# Editing an antibody Fv against a bacterial DUF4258 protein

The target is a small bacterial protein containing a DUF4258 domain. Its binding site combines helical surface with neighbouring strands and loops.

Target sequence: MDYRLTRHAIEGLGERSIPLQLVEMVLADPEQQFEEDGLMVYQSRFEGTQGKTYLLRVFVNTAVSPARVVTVYRTSKLNKYWR

Starting Fv: VH: QVQLQESGPGLVKPSETLSLTCTVSGGSISSRYEYWGWIRQPPGKGLEWIGSILNAGSTTYNPSLKSRVTISVDTSKNQFSLKMNSMTAADTAVYYCARDLRYVYDLDGRPIKNVEDYWGQGTLVTVSS VL: QSALTQPPSVSGAPGQRVAISCTGSSADDDDVYTVHWYQQLPRTAPKLLIYGNDNRPSGVPDRFSGSQSGTSASLVITGLQPEDEADYFCQSYNISVRDVVFGTGTKVTVL

Predicted complex (target, then binder):
């Protein structure tokens, strides 16, 4: 998928200490993808350095070209967001 | 100690395809978080980024070269490769493989201390009849 | 894709301060980028000197420092030494579009 990151998404990566590499990996090969509130959500699980599992959720506006990564966050609440 | 070494022909005829391989030793190319890239330097001139690959298969290319460049990885051989079509005299340069530094954070999102870059020693590719 | 502009050369006597500018064209207000600096000795591969605008790798002397302001970045060498005579390149990584541009290079001469 051809995409670029918005300034808001990049600022969010810094604020949430999310490696850009993880975002690129999720968008290349997501474990799950589905539509939520007019955006596509691409998400995958990953393991942090302390062995804890997180869900990385990547929100993309696919209605434009190139697609725009709008928001990224990670969460330990897998039960809430894993489909 | 991680080391990178370029291999491939030193002479390519005009219009032919350049094929170079970078072998990584003393470390693993299987890391999910490192970018591996190709950079070139025409004699007496500056550096030009060709493209990079993340081991998960995500590639990015210099827009001016994108139409004729392919970068691939072979994790079983601990290698990554460059193919560049339609070579001309303007493509004569030293070609480097390198670990491409973009954004160096660990899995918990902290800046990696003691960042090290890795470059091959470079290989001269001459395009001539 | 345009190269970043650097002065072709700078010079200084041992112990002096030199600064190398690295200037990109302003493209998009939304773009976010970072700058790295490399030192290249004759007939050798480039070596990382500064990453992420202002961080020094282990083993790089503290007389090397980097900064970024607006569309410009700067490498400063204080206490210039004869072994600092080399070519210096900036490199920007545009996070927004995921693309890499090198500067035109600066030759530092120690007088």
């Amino acid at each position: 998928m051809d995409y670029r990151l918005t300034r808001h998404a990049i600022e969010g990566l810094g604020e949430r200490s999310i490696p850009l590499q993880l975002v690129e990996m999720v968008l290349a090969d997501p474990e799950q993808q589905f539509e939520e509130d007019g955006l596509m959500v691409y998400q995958s699980r990953f393991e942090g350095t302390q062995g804890k599992t997180y869900l990385l959720r990547v929100f993309v506006n696919t209605a434009v070209s190139p697609a725009r990564v709008v928001t990224v966050y990670r969460t330990s609440k897998l039960n809430k967001y894993w489909r | 100690q991680v080391q990178l070494q370029e291999s491939g022909p030193g002479l390519v005829k005009p219009s032919e395809t350049l094929s170079l391989t970078c072998t990584v030793s003393g470390g693993s190319i299987s890391s999910r978080y490192e970018y591996w890239g190709w950079i070139r330097q025409p004699p007496g001139k500056g550096l030009e980024w060709i493209g990079s690959i993340l081991n998960a298969g995500s590639t990015t290319y210099n827009p001016s070269l994108k139409s004729r460049v392919t970068i691939s990885v072979d994790t079983s051989k601990n290698q990554f490769s460059l193919k560049m079509n339609s070579m001309t005299a303007a493509d004569t340069a030293v070609y480097y493989c390198a670990r491409d530094l973009r954004y160096v954070y660990d899995l918990d999102g902290r800046p990696i201390k003691n960042v090290e870059d890795y470059w091959g020693q470079g290989t001269l590719v001459t395009v001539s009849s | 894709q345009s190269a970043l502009t650097q002065p072709p050369s700078v010079s200084g006597a041992p112990g002096q301060r030199v600064a190398i500018s690295c200037t990109g064209s302003s493209a998009d207000d939304d773009d976010v980028y970072t700058v790295h600096w490399y030192q290249q000795l004759p007939r050798t591969a480039p070596k990382l000197l500064i990453y992420g605008n202002d961080n020094r790798p282990s083993g790089v002397p503290d007389r090397f420092s980097g900064s970024q302001s607006g569309t410009s970045a700067s490498l400063v060498i204080t206490g210039l030494q004869p072994e600092d005579e080399a070519d210096y390149f900036c490199q920007s990584y545009n996070i927004s579009v995921r693309d890499v541009v090198f500067g035109t290079g600066t030759k530092v001469t120690v007088l």

The prefixes H: and L: mark the binder's heavy and light chains, and residues without a prefix belong to the target. Numbering is sequential along each chain and follows no antibody scheme. In the starting model, the light chain faces the stretch from Tyr3 to Ile10, the heavy chain reaches Ser17, Pro19, Thr49 and Arg74, and both meet the helix bearing Leu20 to Met25.

Every structure here, and every verdict on whether an edit strengthens, weakens or maintains binding, comes from computation rather than measurement. Each variant is compared with the parent sequence, the best design so far, and its edits carry forward only if it brings a predicted gain.

## Variant 1

What happens when CDR-L3 takes both L:Ser96→Trp and L:Arg98→Met?

Result: A large predicted loss. In the parent, L:Ser96 forms a backbone hydrogen bond with Leu5, while L:Arg98 hydrogen-bonds to Tyr3 and lies against it and Glu24. The variant yields no reliable bound structure. Tryptophan may crowd the backbone pairing, and methionine lacks arginine's hydrogen-bond donors, but the two effects cannot be separated.

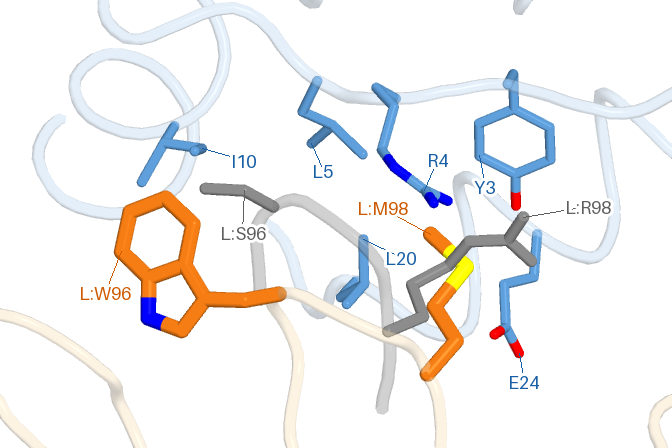
L:Ser96→Trp and L:Arg98→Met near Tyr3, Leu5 and Glu24, with old side chains gray, new ones orange and target residues blue. Only one of the repeated predictions is pictured each time, with dashes for its possible hydrogen bonds; the text counts only contacts that most of the models share.

## Variant 2

How does the design fare with H:Tyr35→Phe in CDR-H1 and L:Asp31→Pro in CDR-L1?

Result: The pair is expected to hurt. Without its hydroxyl, H:Phe35 still touches Glu24 but gives up the hydrogen bond to it and the packing on Gln21. Proline removes the salt bridge from L:Asp31 to Arg4. H:Arg102 and H:Tyr103 pick up Glu24, apparently without compensating, and H:Tyr33 and H:Leu54 lose hold of Gln21.

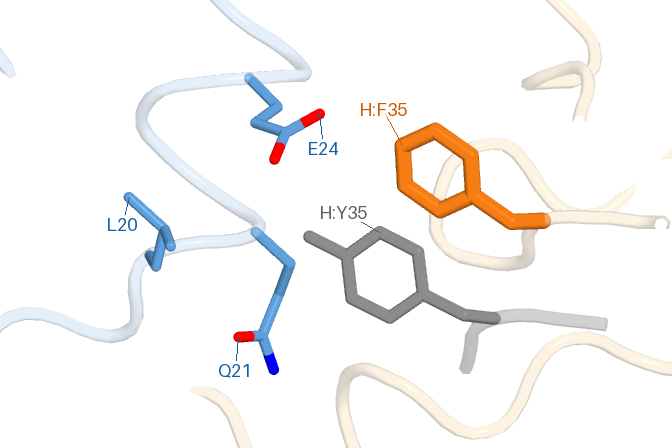
H:Tyr35→Phe beside Leu20, Gln21 and Glu24.

## Variant 3

What follows from H:Ser58→Arg in CDR-H2 together with L:Arg98→Glu in CDR-L3?

Result: The predicted loss is large, and no binding arrangement can be modelled with confidence. Both original residues touch Glu24, H:Ser58 through a hydrogen bond. Glutamate at L:98 would put like charges close together and could disrupt the contact with Tyr3, though the bulky new arginine may also contribute.

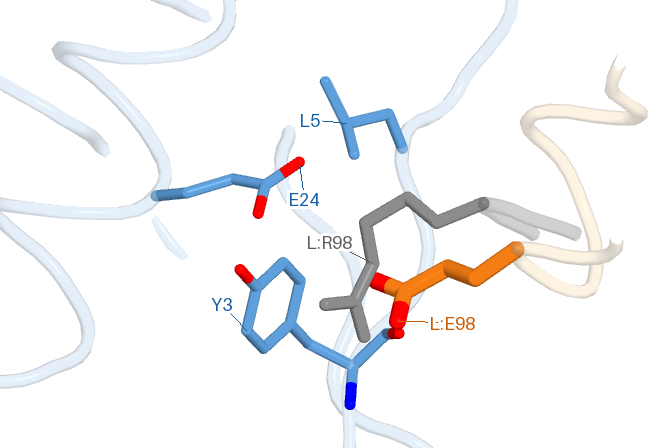
L:Arg98→Glu near Tyr3, Leu5 and Glu24, with the variant laid onto the parent's pose.

## Variant 4

What does L:Arg98→His do on its own?

Result: This edit is expected to hurt badly. Again the model finds no dependable placement on the target. Histidine is shorter and mostly uncharged, so it probably cannot reproduce arginine's contacts with Tyr3 and Glu24. With no second edit present, the effect belongs to this position.

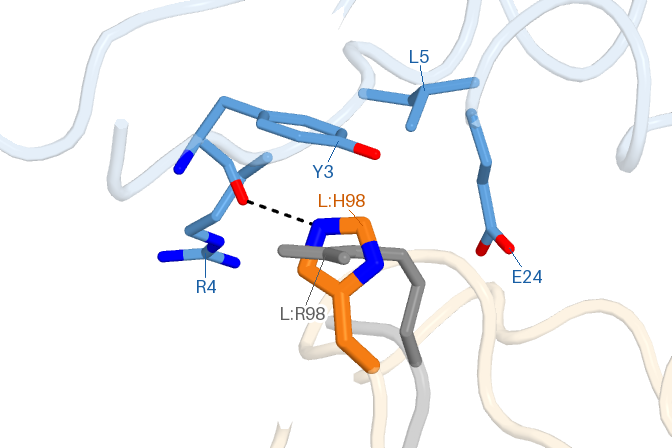
L:Arg98→His alongside Tyr3, Arg4, Leu5 and Glu24.

## Variant 5

What is the effect of L:Tyr93→Met in CDR-L3?

Result: A predicted gain, and the variant becomes the parent sequence. The tyrosine rests on Leu20, whereas methionine makes no lasting contact with the target. Elsewhere, H:Leu107 now packs against Leu22. Removing the ring might let the Fv settle differently, but the contacts do not clearly explain the gain.

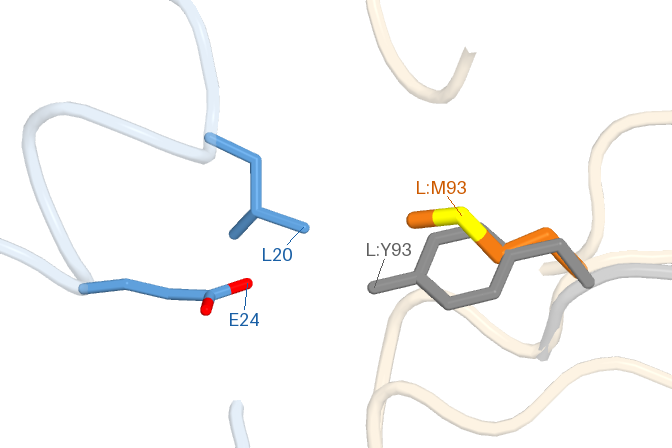
L:Tyr93→Met near Leu20 and Glu24.

## Variant 6

How does the light chain respond to L:Asp30→Val in CDR-L1 and L:Ser96→Val in CDR-L3?

Result: Together they bring a large predicted loss. The parent's L:Asp30 lies against Thr6 and Arg7 and hydrogen-bonds to the Arg7 backbone, while L:Ser96 pairs with the Leu5 backbone. The variant's pose is too uncertain to read. Valine's branched, nonpolar side chain may suit neither spot, although either edit could account for the loss.

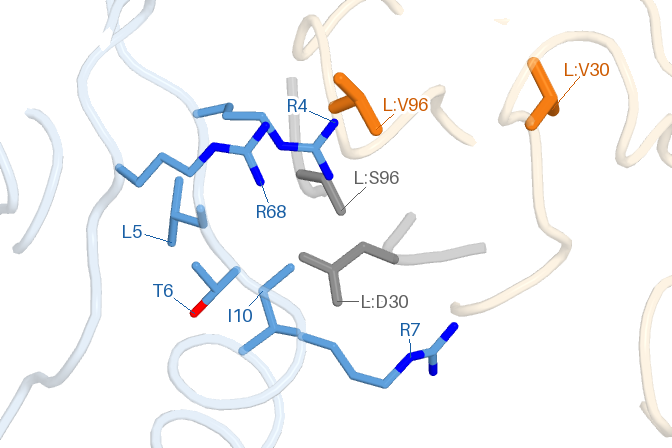
L:Asp30→Val and L:Ser96→Val near Leu5, Thr6 and Arg7, with the variant laid onto the parent's pose.

## Variant 7

What comes of H:Ser58→Ile in CDR-H2 and H:Tyr105→Ile in CDR-H3?

Result: These edits are expected to help, and both enter the parent sequence. By now H:Ser58 only grazes Glu24 and Ala28, whereas isoleucine packs against Met25 and Ala28. H:Tyr105 meets only Ser17, while its replacement covers Ser17, Ile18 and Pro19. Both plausibly bury more nonpolar surface, so the credit stays with the pair.

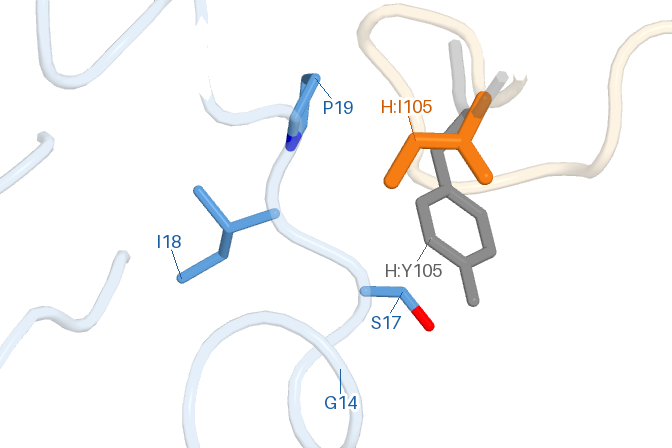
H:Tyr105→Ile beside Ser17, Ile18 and Pro19.

## Variant 8

What happens with H:Tyr33→Glu in CDR-H1 and H:Ile105→Asp in CDR-H3?

Result: A large loss is predicted. H:Glu33 makes a backbone hydrogen bond to Gln21 but lacks the ring's packing on Gln21 and Met25. H:Asp105 leaves the Ser17–Pro19 patch and just brushes Gln21, and H:Asp108 loses its bond to the Thr49 backbone. Carboxylates are costly to bury and probably suit these largely nonpolar surfaces poorly.

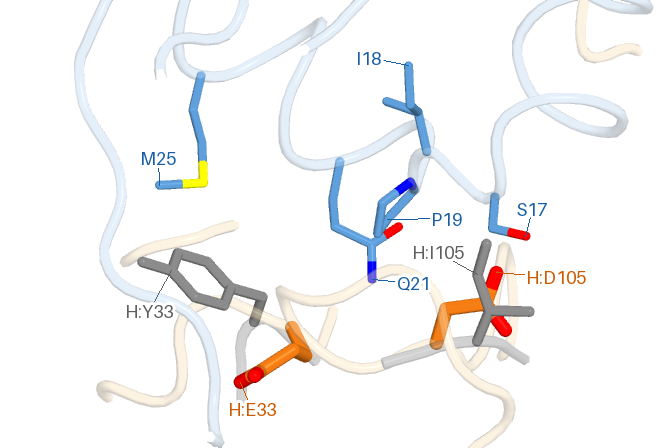
H:Tyr33→Glu and H:Ile105→Asp with Ser17, Ile18, Pro19, Gln21 and Met25.

## Variant 9

How does H:Leu54→Phe in CDR-H2 affect the design?

Result: The edit is expected to hurt. Phenylalanine touches Gln21 and Met25 just as leucine does, but nearby H:Tyr33 stops packing on Gln21. In this parent, the larger ring may displace a neighbour without reaching any new partner.

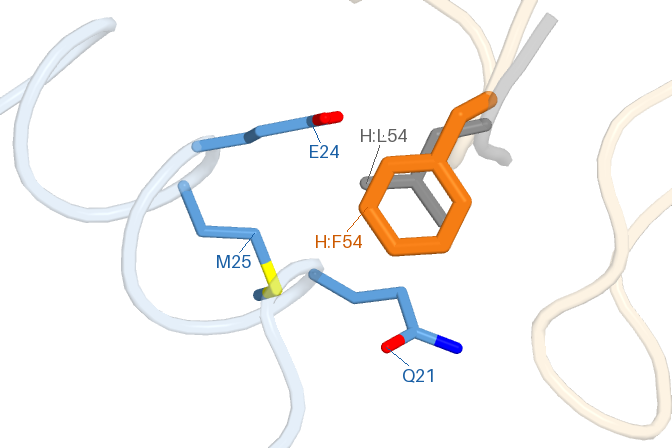
H:Leu54→Phe against the helix bearing Gln21, Glu24 and Met25.

## Variant 10

What does L:Arg98→Leu do in CDR-L3?

Result: It gives a large predicted loss. Leucine keeps the packing on Tyr3 and Glu24 and adds Leu20, but arginine's hydrogen bonds to the Tyr3 side chain and backbone disappear. Nonpolar contact alone seems unable to replace a long, charged hydrogen-bond donor here.

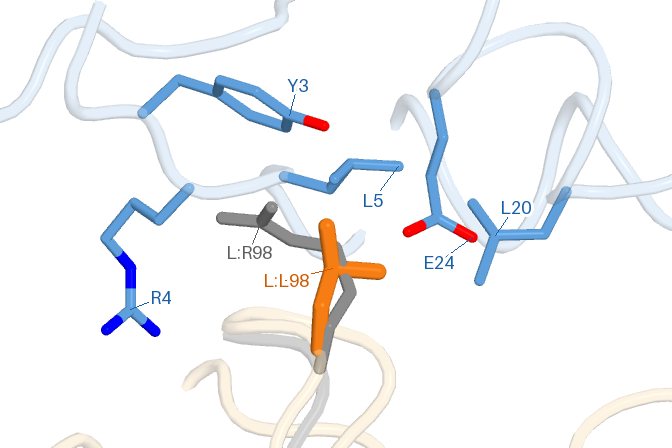
L:Arg98→Leu among Tyr3, Leu5, Leu20 and Glu24.

## Variant 11

What follows from H:Asp106→Phe in CDR-H3 with L:Asp31→Asn in CDR-L1?

Result: The combination is expected to hurt considerably. H:Asp106 hardly reaches Pro19, while phenylalanine packs on Ser17 and Pro19, but H:Asp108 loses its hydrogen bonds and packing with Thr49. Neutral L:Asn31 forfeits both the Arg4 salt bridge and the backbone hydrogen bond to Arg7. Either disruption could outweigh the added packing.

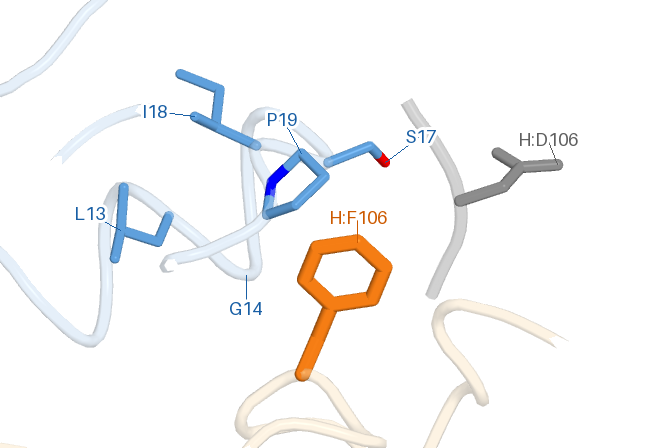
H:Asp106→Phe near Ser17, Ile18 and Pro19, with the parent laid onto the variant's pose.

## Variant 12

How does the design fare with H:Leu107→Met in CDR-H3 and L:Tyr33→Phe in CDR-L1?

Result: A predicted gain makes this the new parent sequence. Methionine keeps leucine's contact with Leu22 and its backbone hydrogen bond to Arg74, and the longer, flexible side chain also reaches Phe46. Neither residue at L:33 steadily touches the target. Elsewhere, H:Asp108 gains a backbone bond to Arg74, L:Ser96 bonds further with the Leu5 backbone, and L:Arg98 meets Leu20. Methionine offers the more direct explanation, but it is not tested alone.

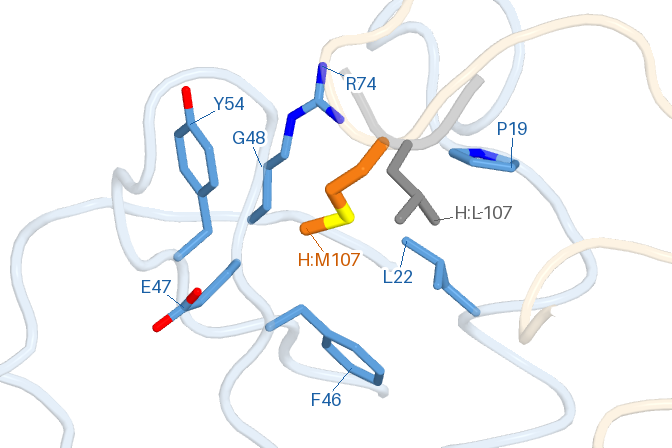
H:Leu107→Met among Leu22, Phe46 and Arg74.

## Variant 13

What is the effect of H:Arg32→Lys in CDR-H1 and L:Arg98→Lys in CDR-L3?

Result: The predicted loss is large, although both charges are preserved. H:Lys32 retains little of arginine's packing on Met25. L:Lys98 still packs on Tyr3 and bonds to its backbone, but trades Leu5 and Leu20 for Glu24. Arginine's broad, flat guanidinium group may matter at one or both positions.

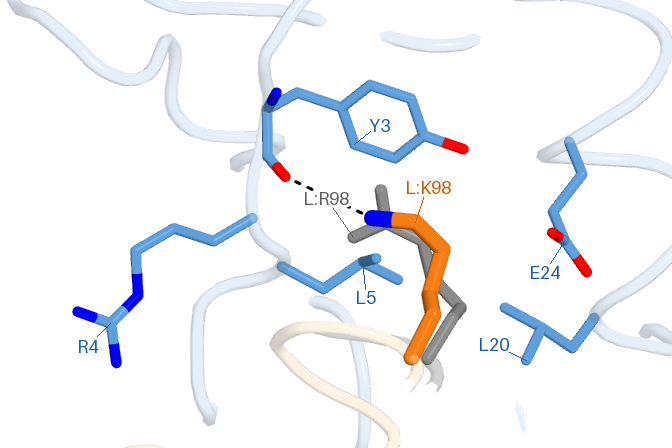
L:Arg98→Lys with Tyr3, Leu5, Leu20 and Glu24.

## Variant 14

What happens when H:Leu54→Phe is combined with L:Ile95→Leu in CDR-L3?

Result: No clear change is predicted, so the parent sequence stays. H:Phe54 keeps Gln21 and exchanges Glu24 for Met25, while L:Leu95 keeps Ile10 and adds Leu20. H:Tyr103 and L:Arg98 also gain polar contacts with Glu24, and the arginine bonds to the Tyr3 side chain. These may offset the cost seen in variant 9, though the parent has also changed since then.

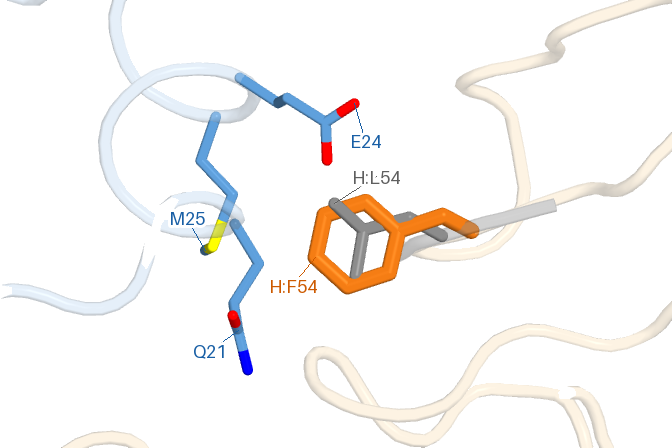
H:Leu54→Phe next to Gln21, Glu24 and Met25.

## Variant 15

What comes of L:Ser96→Arg and L:Arg98→Ile in CDR-L3?

Result: This pair is expected to hurt greatly, and no trustworthy complex emerges. The parent's serine hydrogen-bonds with the Leu5 backbone, and its arginine bonds to the Tyr3 backbone while packing on Tyr3, Leu5 and Leu20. An arginine at L:96 evidently does not make up for the one removed, and might clash with nearby Arg4.

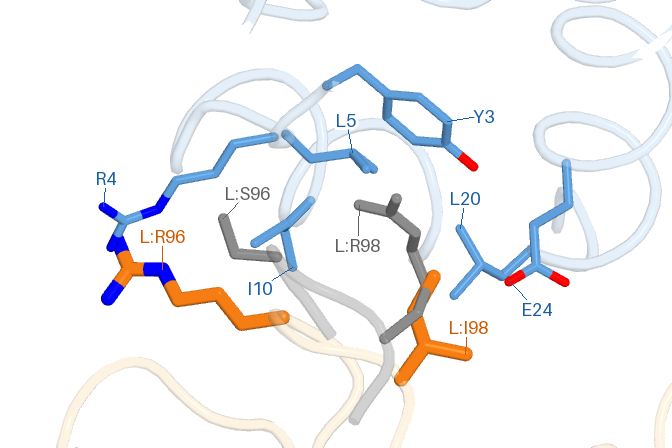
L:Ser96→Arg and L:Arg98→Ile near Tyr3, Arg4, Leu5 and Leu20.

## Variant 16

How does the heavy chain respond to H:Tyr33→Phe in CDR-H1 and H:Leu54→Asn in CDR-H2?

Result: A large predicted loss. H:Phe33 packs on Gln21, Leu22 and Met25 but lacks tyrosine's backbone hydrogen bond to Gln21. Polar H:Asn54 gives up leucine's contacts with Gln21 and Glu24, and distant L:Val32 slips off Arg7. A looser hold on the helix is a plausible cause, with each edit's share unknown.

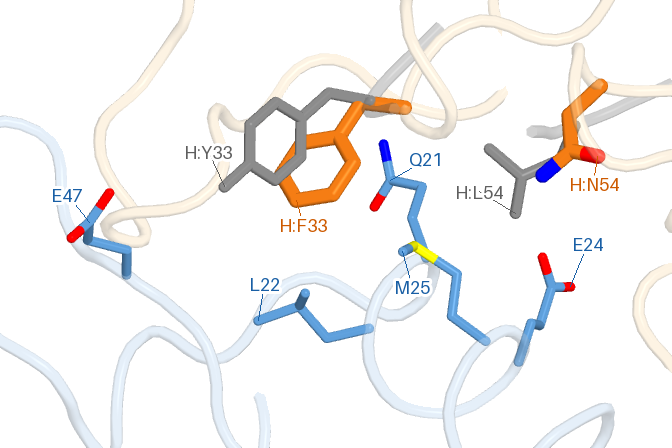
H:Tyr33→Phe and H:Leu54→Asn around Gln21, Leu22, Glu24 and Met25.

## Variant 17

What does H:Gly57→Arg do in CDR-H2?

Result: Predicted binding is essentially unchanged, and the edit is not kept. Glycine has no steady contact with the target, and arginine only skims Asp29. Opposite charges at this exposed rim probably add little without a firm salt bridge.

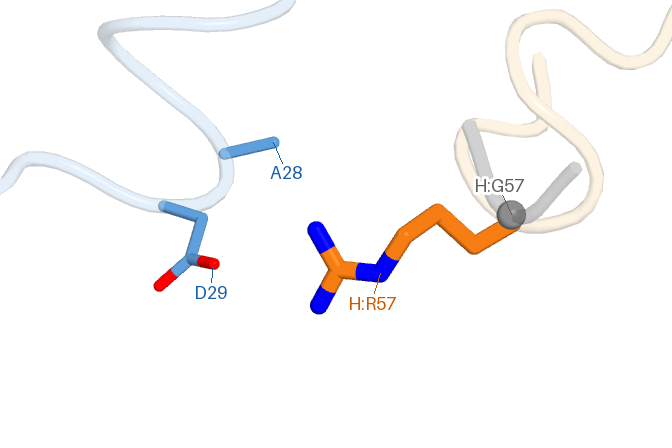
H:Gly57→Arg near Ala28 and Asp29.

## The final design

The best design is variant 12, which carries H:Ser58→Ile, H:Tyr105→Ile, H:Leu107→Met, L:Tyr33→Phe and L:Tyr93→Met. It shows a large predicted gain over the start, and its interface is modelled with confidence.

Final Fv: VH: QVQLQESGPGLVKPSETLSLTCTVSGGSISSRYEYWGWIRQPPGKGLEWIGSILNAGITTYNPSLKSRVTISVDTSKNQFSLKMNSMTAADTAVYYCARDLRYVIDMDGRPIKNVEDYWGQGTLVTVSS VL: QSALTQPPSVSGAPGQRVAISCTGSSADDDDVFTVHWYQQLPRTAPKLLIYGNDNRPSGVPDRFSGSQSGTSASLVITGLQPEDEADYFCQSMNISVRDVVFGTGTKVTVL

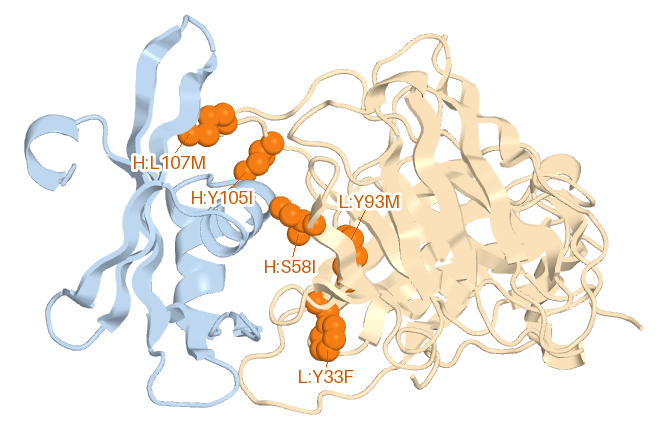
The whole final complex, with the target pale blue, the binder pale orange and side chains that differ from the start as orange spheres.

## What this target wants from a binder

Along the target's first strand, the predictions favor polar contacts. The clearest case is arginine at L:98, facing Tyr3: every variant that replaces it has a large predicted loss, including the lone histidine and leucine edits. They also favor keeping small L:Ser96 against the Leu5 backbone, L:Asp30 beside Thr6 and Arg7, and L:Asp31 paired with Arg4, although those positions change only alongside others.

On the heavy chain, the predictions favor aliphatic or flexible nonpolar side chains: isoleucine at H:58 for Met25 and Ala28, isoleucine at H:105 for Ser17 to Pro19, and methionine at H:107 for Leu22 and Phe46. Around them, the preferred models keep H:Arg32 on Met25, H:Tyr33 and H:Leu54 on the helix, the H:Tyr35 hydroxyl on Glu24, and H:Asp108 on Thr49.

The predictions argue against putting acids on the nonpolar patches, removing the charge opposite Arg4, or trading established hydrogen bonds for extra packing.